The target is a STAS-like domain-containing protein: MKKIIVKDLIKSDSATSPEKAEPLYNALVESVNNEEKVSVDFSNLVTITTAFFNSSIGKLYSTYSADTLNKFIKLDGKTLTTLQFDKLKLVMQNAKSKLSENDIQEEID

The starting antibody Fv, with VH and VL each numbered sequentially, is: VH: EVQLEESGGGLVTPGGSLRLSCAASGYYFNLFDLSWVRQTPEKRLEWVAFINFDGEKKSYPDTVKGRFTISRDDAKNTLYLQMSSLQSEDTAMYYCTREDMYLIDYWGRGTTLTVSS VL: QAVVTQESALTTSPGETVTLTCRSSTGAVTDSNYANWVQEKPDHLFTGLIGATNRRAAGVPVRFSGSLIGGKAALTITGAQTEDEAIYFCALLLSGQWVFGGGTKLTVL

Predicted starting complex, target first:
């Protein structure tokens, strides 16, 4: 299983913006389209925002079903703090509502 | 839409074994904790097994500990309950449930286990 | 061996406000017991309504609210409707285990 280390991919320990999220989003889209299983490792990030999660992970729901994402993408929740994990879960549950990054940020930050 | 669908229930004799399955769809499976809850013929709800999102934490009440094993297969979006040494007191409708930060939000329609001679 | 106790039955009318309660034999119910409310309708249809005392599940009408009142968990239905006729179970996390109450049969006449 291919492994994406988010810190290395974005070359930063601050996963804070939609722009920083694009490399992760694009890598995940490529993996799903090629039917290749991938694991996402969030280790060693100082900050991860709901805007980052929404633009990298939540955005996938605009193209793919939850069942398709489950098949190819493993989000390694063990590499997240409790707060970061709760942010990810909120983003995943709200993904199809098309909430803006600011709306999600206000709700849980 | 979130769906949980249990299967594998049936009739077994005391001492027998059975495995229940729960097929999940409509949400990202590997971020959520899961449980099995049963409703007895007396209409009482009893929690019987818990597994956390990554499968490293499992817990059971004393009434089933050592006889029931919960497991999950994230690649198949499936939760399992392996039951052995079944007793008449295990007769119930078994429900798969999802937990989201201490909210038990989704329930399946259940599968029936009957333990009788 | 903790026991969770609910009213066995309550009757209300459409438009009325009704409150169901949930008591623990081990002491006062607090936010650390993460009180849940679950609705059962005919043919074994279970729906989670409230968790963590007052957090409403997605899609649950705003007329359902959760709170703590006098050391008990409470489910309040503000403006009850005929479709709210159901059995309501509470669950409390006690010593790391979910313990369900016996259920309250709510009749809406």
């Amino acid at each position: 299983m291919k492994k994406i280390i988010v810190k290395d991919l974005i070359k930063s320990d601050s996963a804070t913006s939609p722009e920083k999220a694009e490399p992760l989003y694009n890598a995940l889209v490529e993996s799903v389209n090629n039917e290749e299983k991938v694991s996402v490792d969030f280790s060693n990030l100082v900050t991860i925002t709901t805007a980052f999660f929404n633009s990298s992970i939540g955005k996938l729901y605009s193209t793919y079903s939850a069942d398709t994402l489950n098949k190819f993408i493993k989000l390694d929740g063990k590499t997240l703090t409790t707060l970061q994990f709760d942010k990810l879960k909120l983003v995943m549950q709200n993904a199809k509502s098309k909430l803006s990054e600011n709306d999600i940020q206000e709700e849980i930050d | 839409e979130v769906q949980l669908e249990e299967s594998g229930g049936g009739l077994v004799t005391p001492g027998g074994s059975l495995r229940l399955s729960c097929a999940a769809s409509g949400y990202y499976f590997n971020l959520f904790d899961l449980s099995w809850v049963r409703q007895t013929p007396e209409k009482r709800l009893e929690w019987v097994a818990f597994i956390n999102f990554d499968g490293e934490k499992k817990s059971y009440p004393d009434t089933v500990k050592g006889r029931f094993t919960i497991s999950r297969d994230d690649a198949k979006n499936t939760l399992y309950l392996q039951m052995s040494s079944l007793q008449s007191e295990d007769t119930a409708m078994y429900y798969c449930t999802r937990e989201d930060m201490y909210l038990i939000d989704y329930w399946g329609r259940g599968t029936t286990l009957t333990v009788s001679s | 061996q903790a026991v969770v106790t609910q009213e066995s039955a309550l009757t209300t009318s459409p438009g009325e406000t009704v409150t169901l309660t949930c008591r623990s034999s081990t002491g006062a119910v607090t936010d650390s017991n993460y009180a849940n409310w679950v609705q059962e309708k005919p043919d074994h249809l279970f729906t989670g309504l409230i968790g963590a005392t007052n957090r409403r599940a997605a899609g649950v009408p705003v007329r359902f609210s959760g709170s703590l009142i006098g050391g008990k968990a409470a489910l309040t239905i503000t403006g009850a409707q005929t479709e709210d006729e159901a059995i309501y179970f509470c669950a409390l996390l006690l010593s790391g285990q979910w313990v369900f109450g016996g259920g309250t049969k709510l009749t809406v006449l």

All structures and effects described here come from comparing computed predictions, and none is measured.

Step 1 makes two VH replacements, F32N and D54E, and their predicted effect is to reduce binding relative to the starting design. VH Phe32, in CDR-H1, lies against target Lys89 and Gln93, while VH Asp54, in CDR-H2, rests on target Lys78. With a small amide at one site and a longer acid at the other, the antibody has no reliable placement. Either change could be responsible, and the starting design remains the current lead.

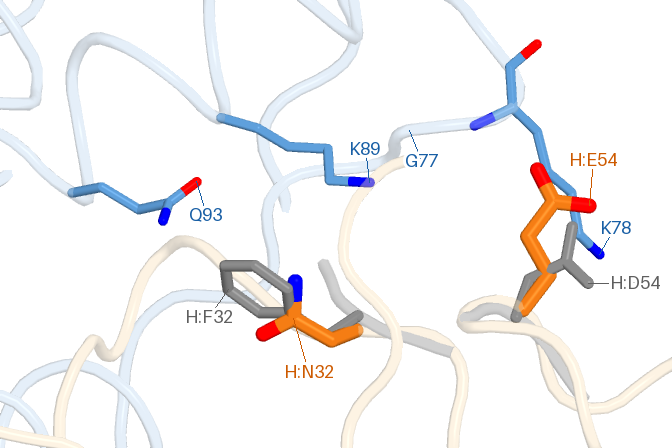
VH F32N and D54E are laid onto the earlier pose, with old side chains in gray, new ones in orange, and target Gly77, Lys78, Lys89 and Gln93 in blue. These views use one predicted model apiece and draw its polar contacts as dashes; the discussion ignores those that don't recur across predictions.

In step 2, with VL N33H in place, the antibody is expected to bind about as well as the current lead. Neither asparagine nor histidine makes a steady contact with the target from this CDR-L1 position, which probably explains the indifference. The replacement is not kept.

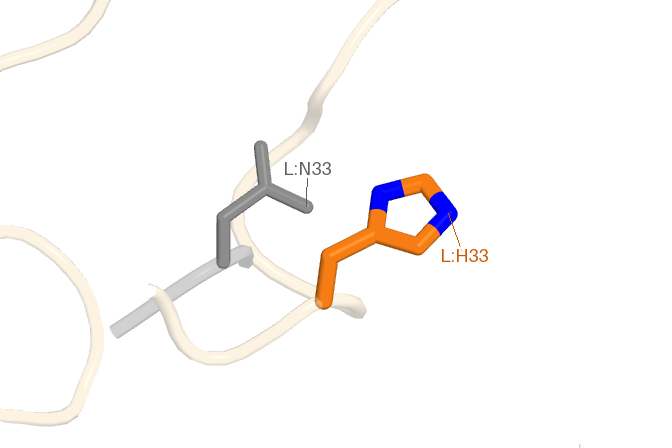
VL N33H is shown with no target residue close enough to draw.

Step 3 models VH D54N, which appears to impair binding. Asparagine is nearly the shape of aspartate but lacks its charge, and the variant's binding geometry becomes uncertain. An attraction between the aspartate and target Lys78 may be what is missed, so VH Asp54 stays.

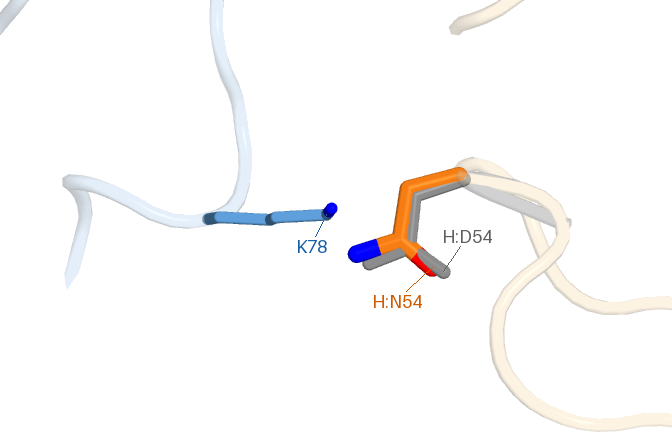
VH D54N is laid onto the earlier pose beside target Lys78.

For step 4, VH K57S with VH M101K, predicted affinity declines. VH Lys57, in CDR-H2, has no steady partner, whereas VH Met101, in CDR-H3, leans on target Asp86. A lysine might seem a natural match for that acid, but target Lys89 is also nearby and could repel it. The variant cannot be placed with confidence and the two effects cannot be separated. Both replacements are dropped.

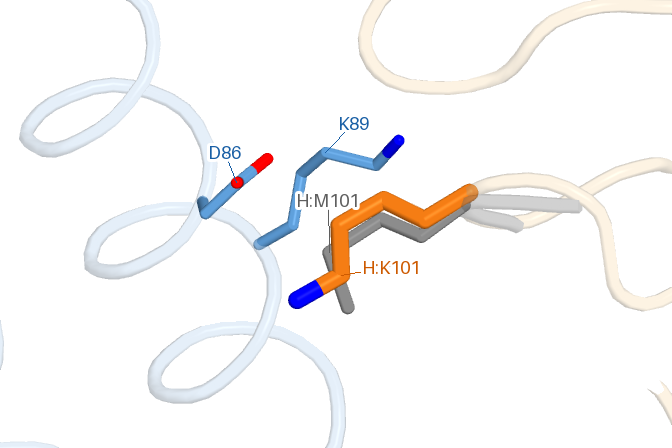
VH M101K is overlaid on the earlier pose near target Asp86 and Lys89.

Step 5, VH F53M, is predicted to reduce affinity compared with the current lead. The CDR-H2 phenylalanine sits against target Gly77 and Phe85, and with methionine no dependable pose emerges. A flexible chain, although hydrophobic, is probably a poor substitute for a flat ring on this surface. The phenylalanine is retained.

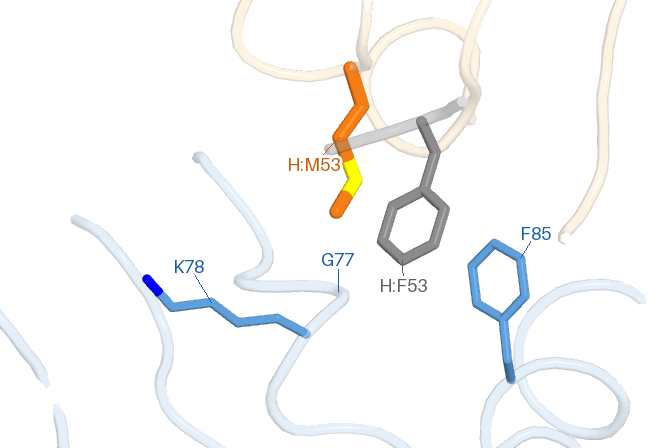
VH F53M is shown with target Gly77, Lys78 and Phe85.

Step 6 introduces VH Y27W, and its effect on predicted binding is an improvement. This CDR-H1 position hydrogen bonds to target Asn70 through its backbone both before and after, so the contacts do not explain the gain. The tryptophan variant becomes the current lead.

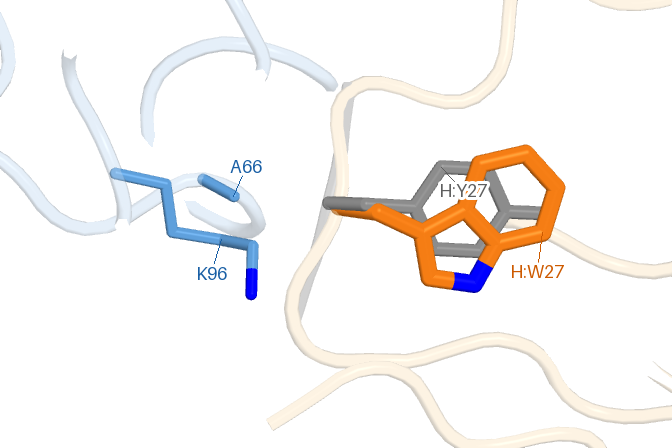
VH Y27W is shown near target Ala66 and Lys96.

With VH G26A added in step 7, the antibody is expected to bind far worse. This CDR-H1 glycine only grazes target Ala66, Asp67 and Lys96, yet adding a methyl group leaves the complex poorly defined. The loop may need a backbone conformation that favors glycine, or there may be no room for a side chain. Glycine stays.

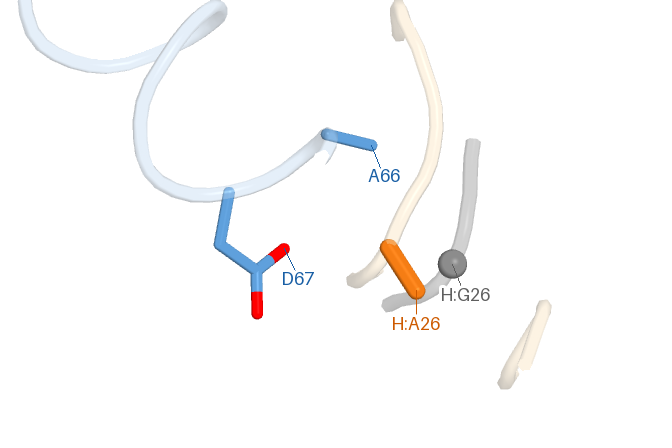
VH G26A is shown beside target Ala66 and Asp67.

Step 8 models VH Y28F, and it appears to impair binding severely. The CDR-H1 tyrosine nestles among target Leu69, Asn70, Leu75 and Met92, and hydrogen bonds to the backbone of target Ile73 and Leu75. Phenylalanine removes only the hydroxyl, yet no trustworthy pose remains. That suggests the hydrogen bonds fix the ring in its largely hydrophobic site, and the replacement is discarded.

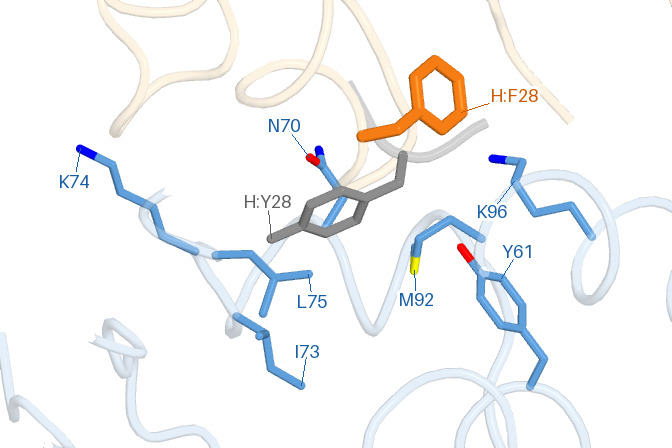
VH Y28F is shown among target Tyr61, Asn70, Ile73, Lys74, Leu75, Met92 and Lys96.

For step 9, which combines VH N30S and F32R in CDR-H1, computed affinity falls sharply. VH Asn30 only brushes target Asn70, Ile73, Lys74 and Leu75, while VH Phe32 lies along target Lys89 and Gln93. The variant's contacts are unresolved. Arginine would bring a positive charge near that lysine, a plausible liability, but the serine could also contribute. Neither is carried forward.

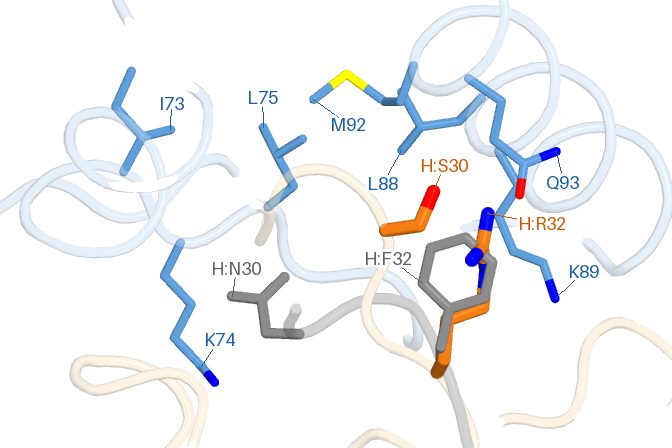
VH N30S and F32R are laid onto the earlier pose near target residues including Lys74, Leu75, Lys89 and Gln93.

Step 10, VH F53I, is predicted to reduce affinity greatly. In the current lead the ring touches target Gly77, Lys78 and Phe85, whereas the isoleucine variant finds no convincing placement and is set aside. As with methionine, hydrophobicity alone seems insufficient.

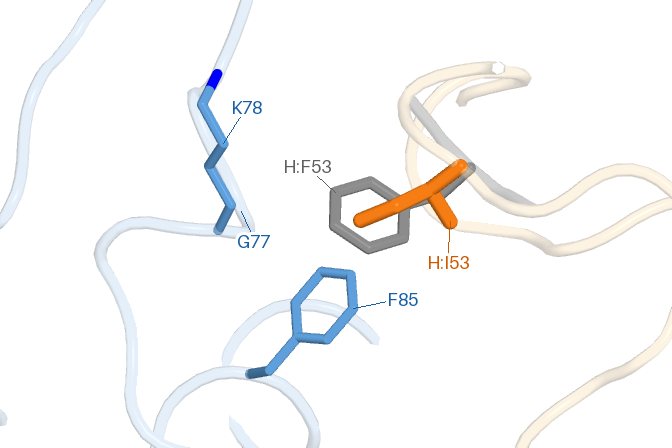
VH F53I is overlaid on the earlier pose with target Gly77, Lys78 and Phe85.

Step 11 makes VH F53N, and the predicted effect is a large loss of binding. Again the model cannot settle on an arrangement. A short polar amide presumably cannot cover target Gly77, Lys78 and Phe85 as the ring does, and the current lead is unchanged.

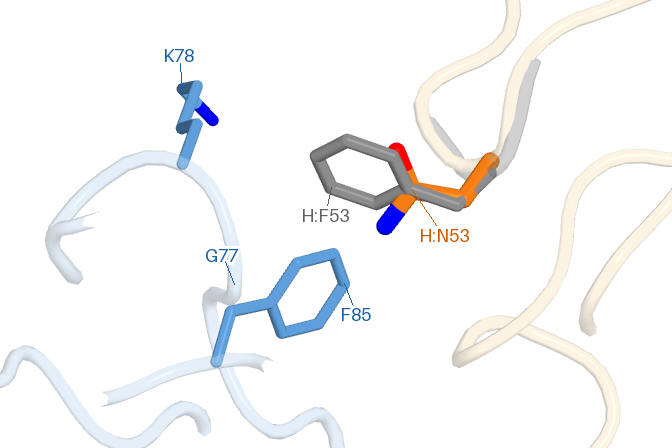
VH F53N is laid onto the earlier pose beside target Gly77, Lys78 and Phe85.

In step 12, with VH F32L in place, the antibody is expected to bind much more weakly. The ring's contacts with target Lys89 and Gln93 give way to an uncertain pose. This time position 32 changes alone, so the loss can be assigned to it. Lysine and glutamine have hydrocarbon stretches below their polar tips, and an aromatic face may cover these better than leucine can. VH Phe32 stays.

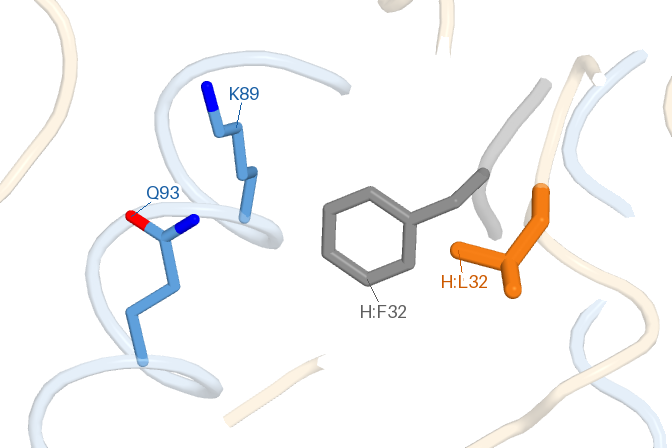
VH F32L is shown with target Lys89 and Gln93.

Step 13 models VH N30G, which appears to enhance binding. Asparagine skims target Asn70, Ile73, Lys74 and Leu75, while glycine keeps just a light touch on Asn70. Since no contact is added, the benefit may come from less crowding or a more comfortable loop conformation. VH Gly30 joins Trp27 in the current lead.

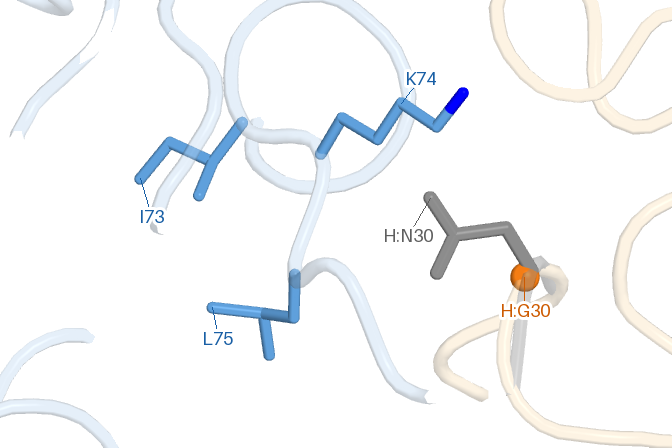
VH N30G is shown beside target Ile73, Lys74 and Leu75.

For step 14, VH F53P, predicted affinity drops steeply. Phenylalanine meets target Gly77, Lys78 and Phe85, but proline holds no steady contact and may also distort CDR-H2. Elsewhere VH Leu31 picks up a contact with target Met92, apparently too little to compensate. Proline is not adopted.

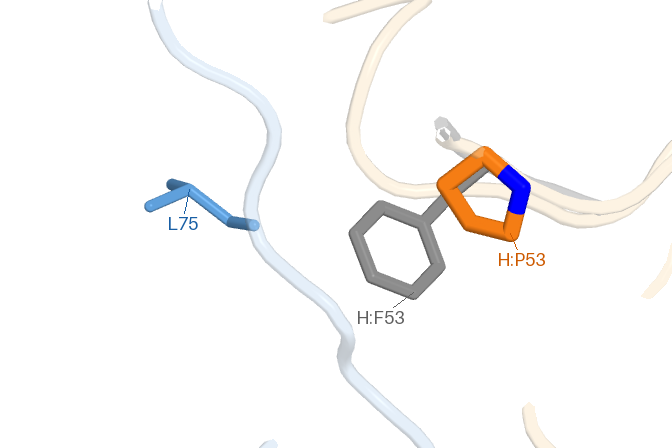
VH F53P is shown near target Leu75, with the old binder laid onto the new pose.

Step 15, VH F29M together with VH M101P, is predicted to enhance affinity greatly over the current lead. In CDR-H1, the backbone hydrogen bond from VH Phe29 to target Asn70 disappears, and the methionine has no steady partner. Framework VH Asn77 also stops resting against that asparagine. In CDR-H3, VH position 101 trades target Asp86 for Lys78 and Phe85. Proline may stiffen the loop while offering a compact nonpolar surface to the lysine's stem and the aromatic ring. Neither replacement is tested alone, so the gain belongs to the pair, and both enter the current lead.

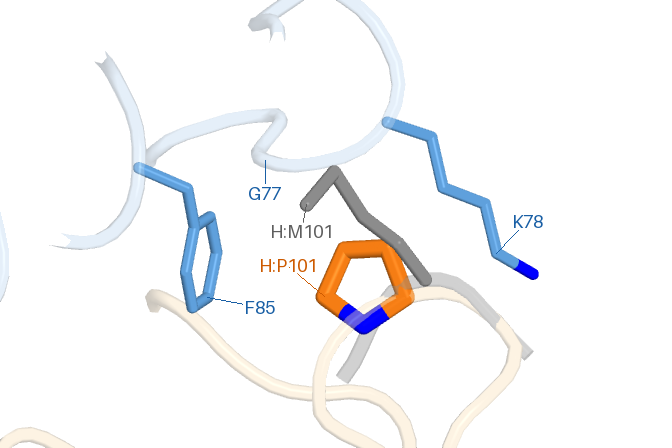
VH M101P is shown with target Gly77, Lys78 and Phe85, with the old binder laid onto the new pose.

Step 16 introduces VH Y28K, and its predicted effect is to weaken binding greatly. The tyrosine contacts target Leu69, Asn70, Leu75 and Met92, and now hydrogen bonds to the backbone of target Leu69 and Ile73. Lysine instead forms a salt bridge with target Asp67. VH Gly30 and Asp74 gain backbone hydrogen bonds to target Asn70, while VH Leu31 loses its hold on target Leu88 and Lys89. The new polar links seem not to repay the lost packing, and tyrosine stays.

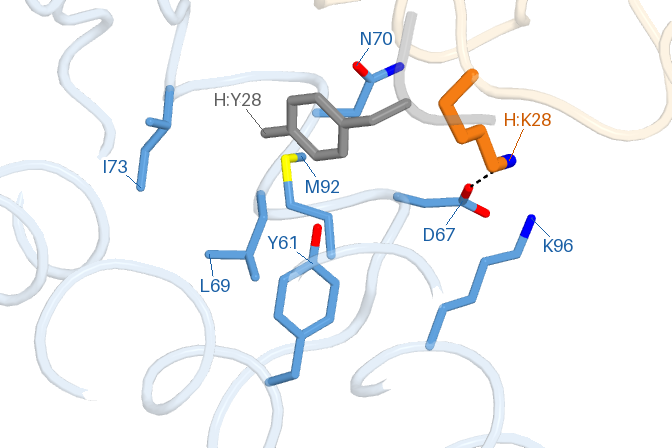
VH Y28K is shown among target Tyr61, Asp67, Leu69, Asn70, Ile73, Met92 and Lys96.

The best design overall comes from step 15 and carries VH Y27W, F29M, N30G and M101P. Its interface is modeled with confidence, and it is predicted to bind far better than the start.

Its sequence is: VH: EVQLEESGGGLVTPGGSLRLSCAASGWYMGLFDLSWVRQTPEKRLEWVAFINFDGEKKSYPDTVKGRFTISRDDAKNTLYLQMSSLQSEDTAMYYCTREDPYLIDYWGRGTTLTVSS VL: QAVVTQESALTTSPGETVTLTCRSSTGAVTDSNYANWVQEKPDHLFTGLIGATNRRAAGVPVRFSGSLIGGKAALTITGAQTEDEAIYFCALLLSGQWVFGGGTKLTVL

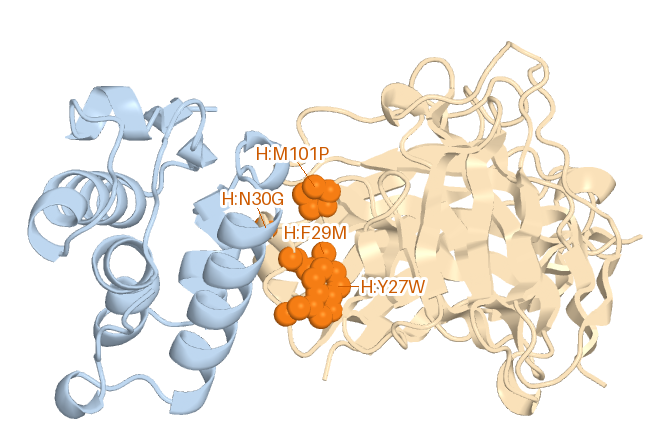
The whole final complex is shown with the target in pale blue, the binder in pale orange, and side chains that differ from the start as orange spheres.

Against this target, the predictions favor an interface carried mostly by VH and built around aromatic side chains. VH Tyr28 needs its hydroxyl for the target backbone, with its ring set against target Leu69, Leu75 and Met92. VH Leu31 covers target Leu75, Phe85, Leu88 and Lys89, and VH Phe32 ends up against target Phe85 and Lys89. At VH position 53, phenylalanine beats every alternative tried, although those comparisons precede its final placement on target Ser39, Lys74, Leu75 and Asp76.

Around these anchors, the predictions favor glycine at VH positions 26 and 30, the latter forming a backbone-to-backbone hydrogen bond with target Leu75 in the final model. They also favor VH Trp27, and VH Met29 paired with Pro101. Acidic side chains meet the target's lysines: VH Asp33 and Glu99 form salt bridges with Lys78, VH Asp74 with Lys74, and VH Asp100 with Lys89. Like charges remain close between VH Arg98 and target Lys89, and between VH Asp100 and target Asp86, at an untested cost.

The changes to avoid, by these predictions, are neutralizing VH Asp54, enlarging VH Gly26, removing the hydroxyl of VH Tyr28, and exchanging the rings at VH positions 28, 32 or 53 for nonaromatic side chains, even when a new salt bridge is on offer.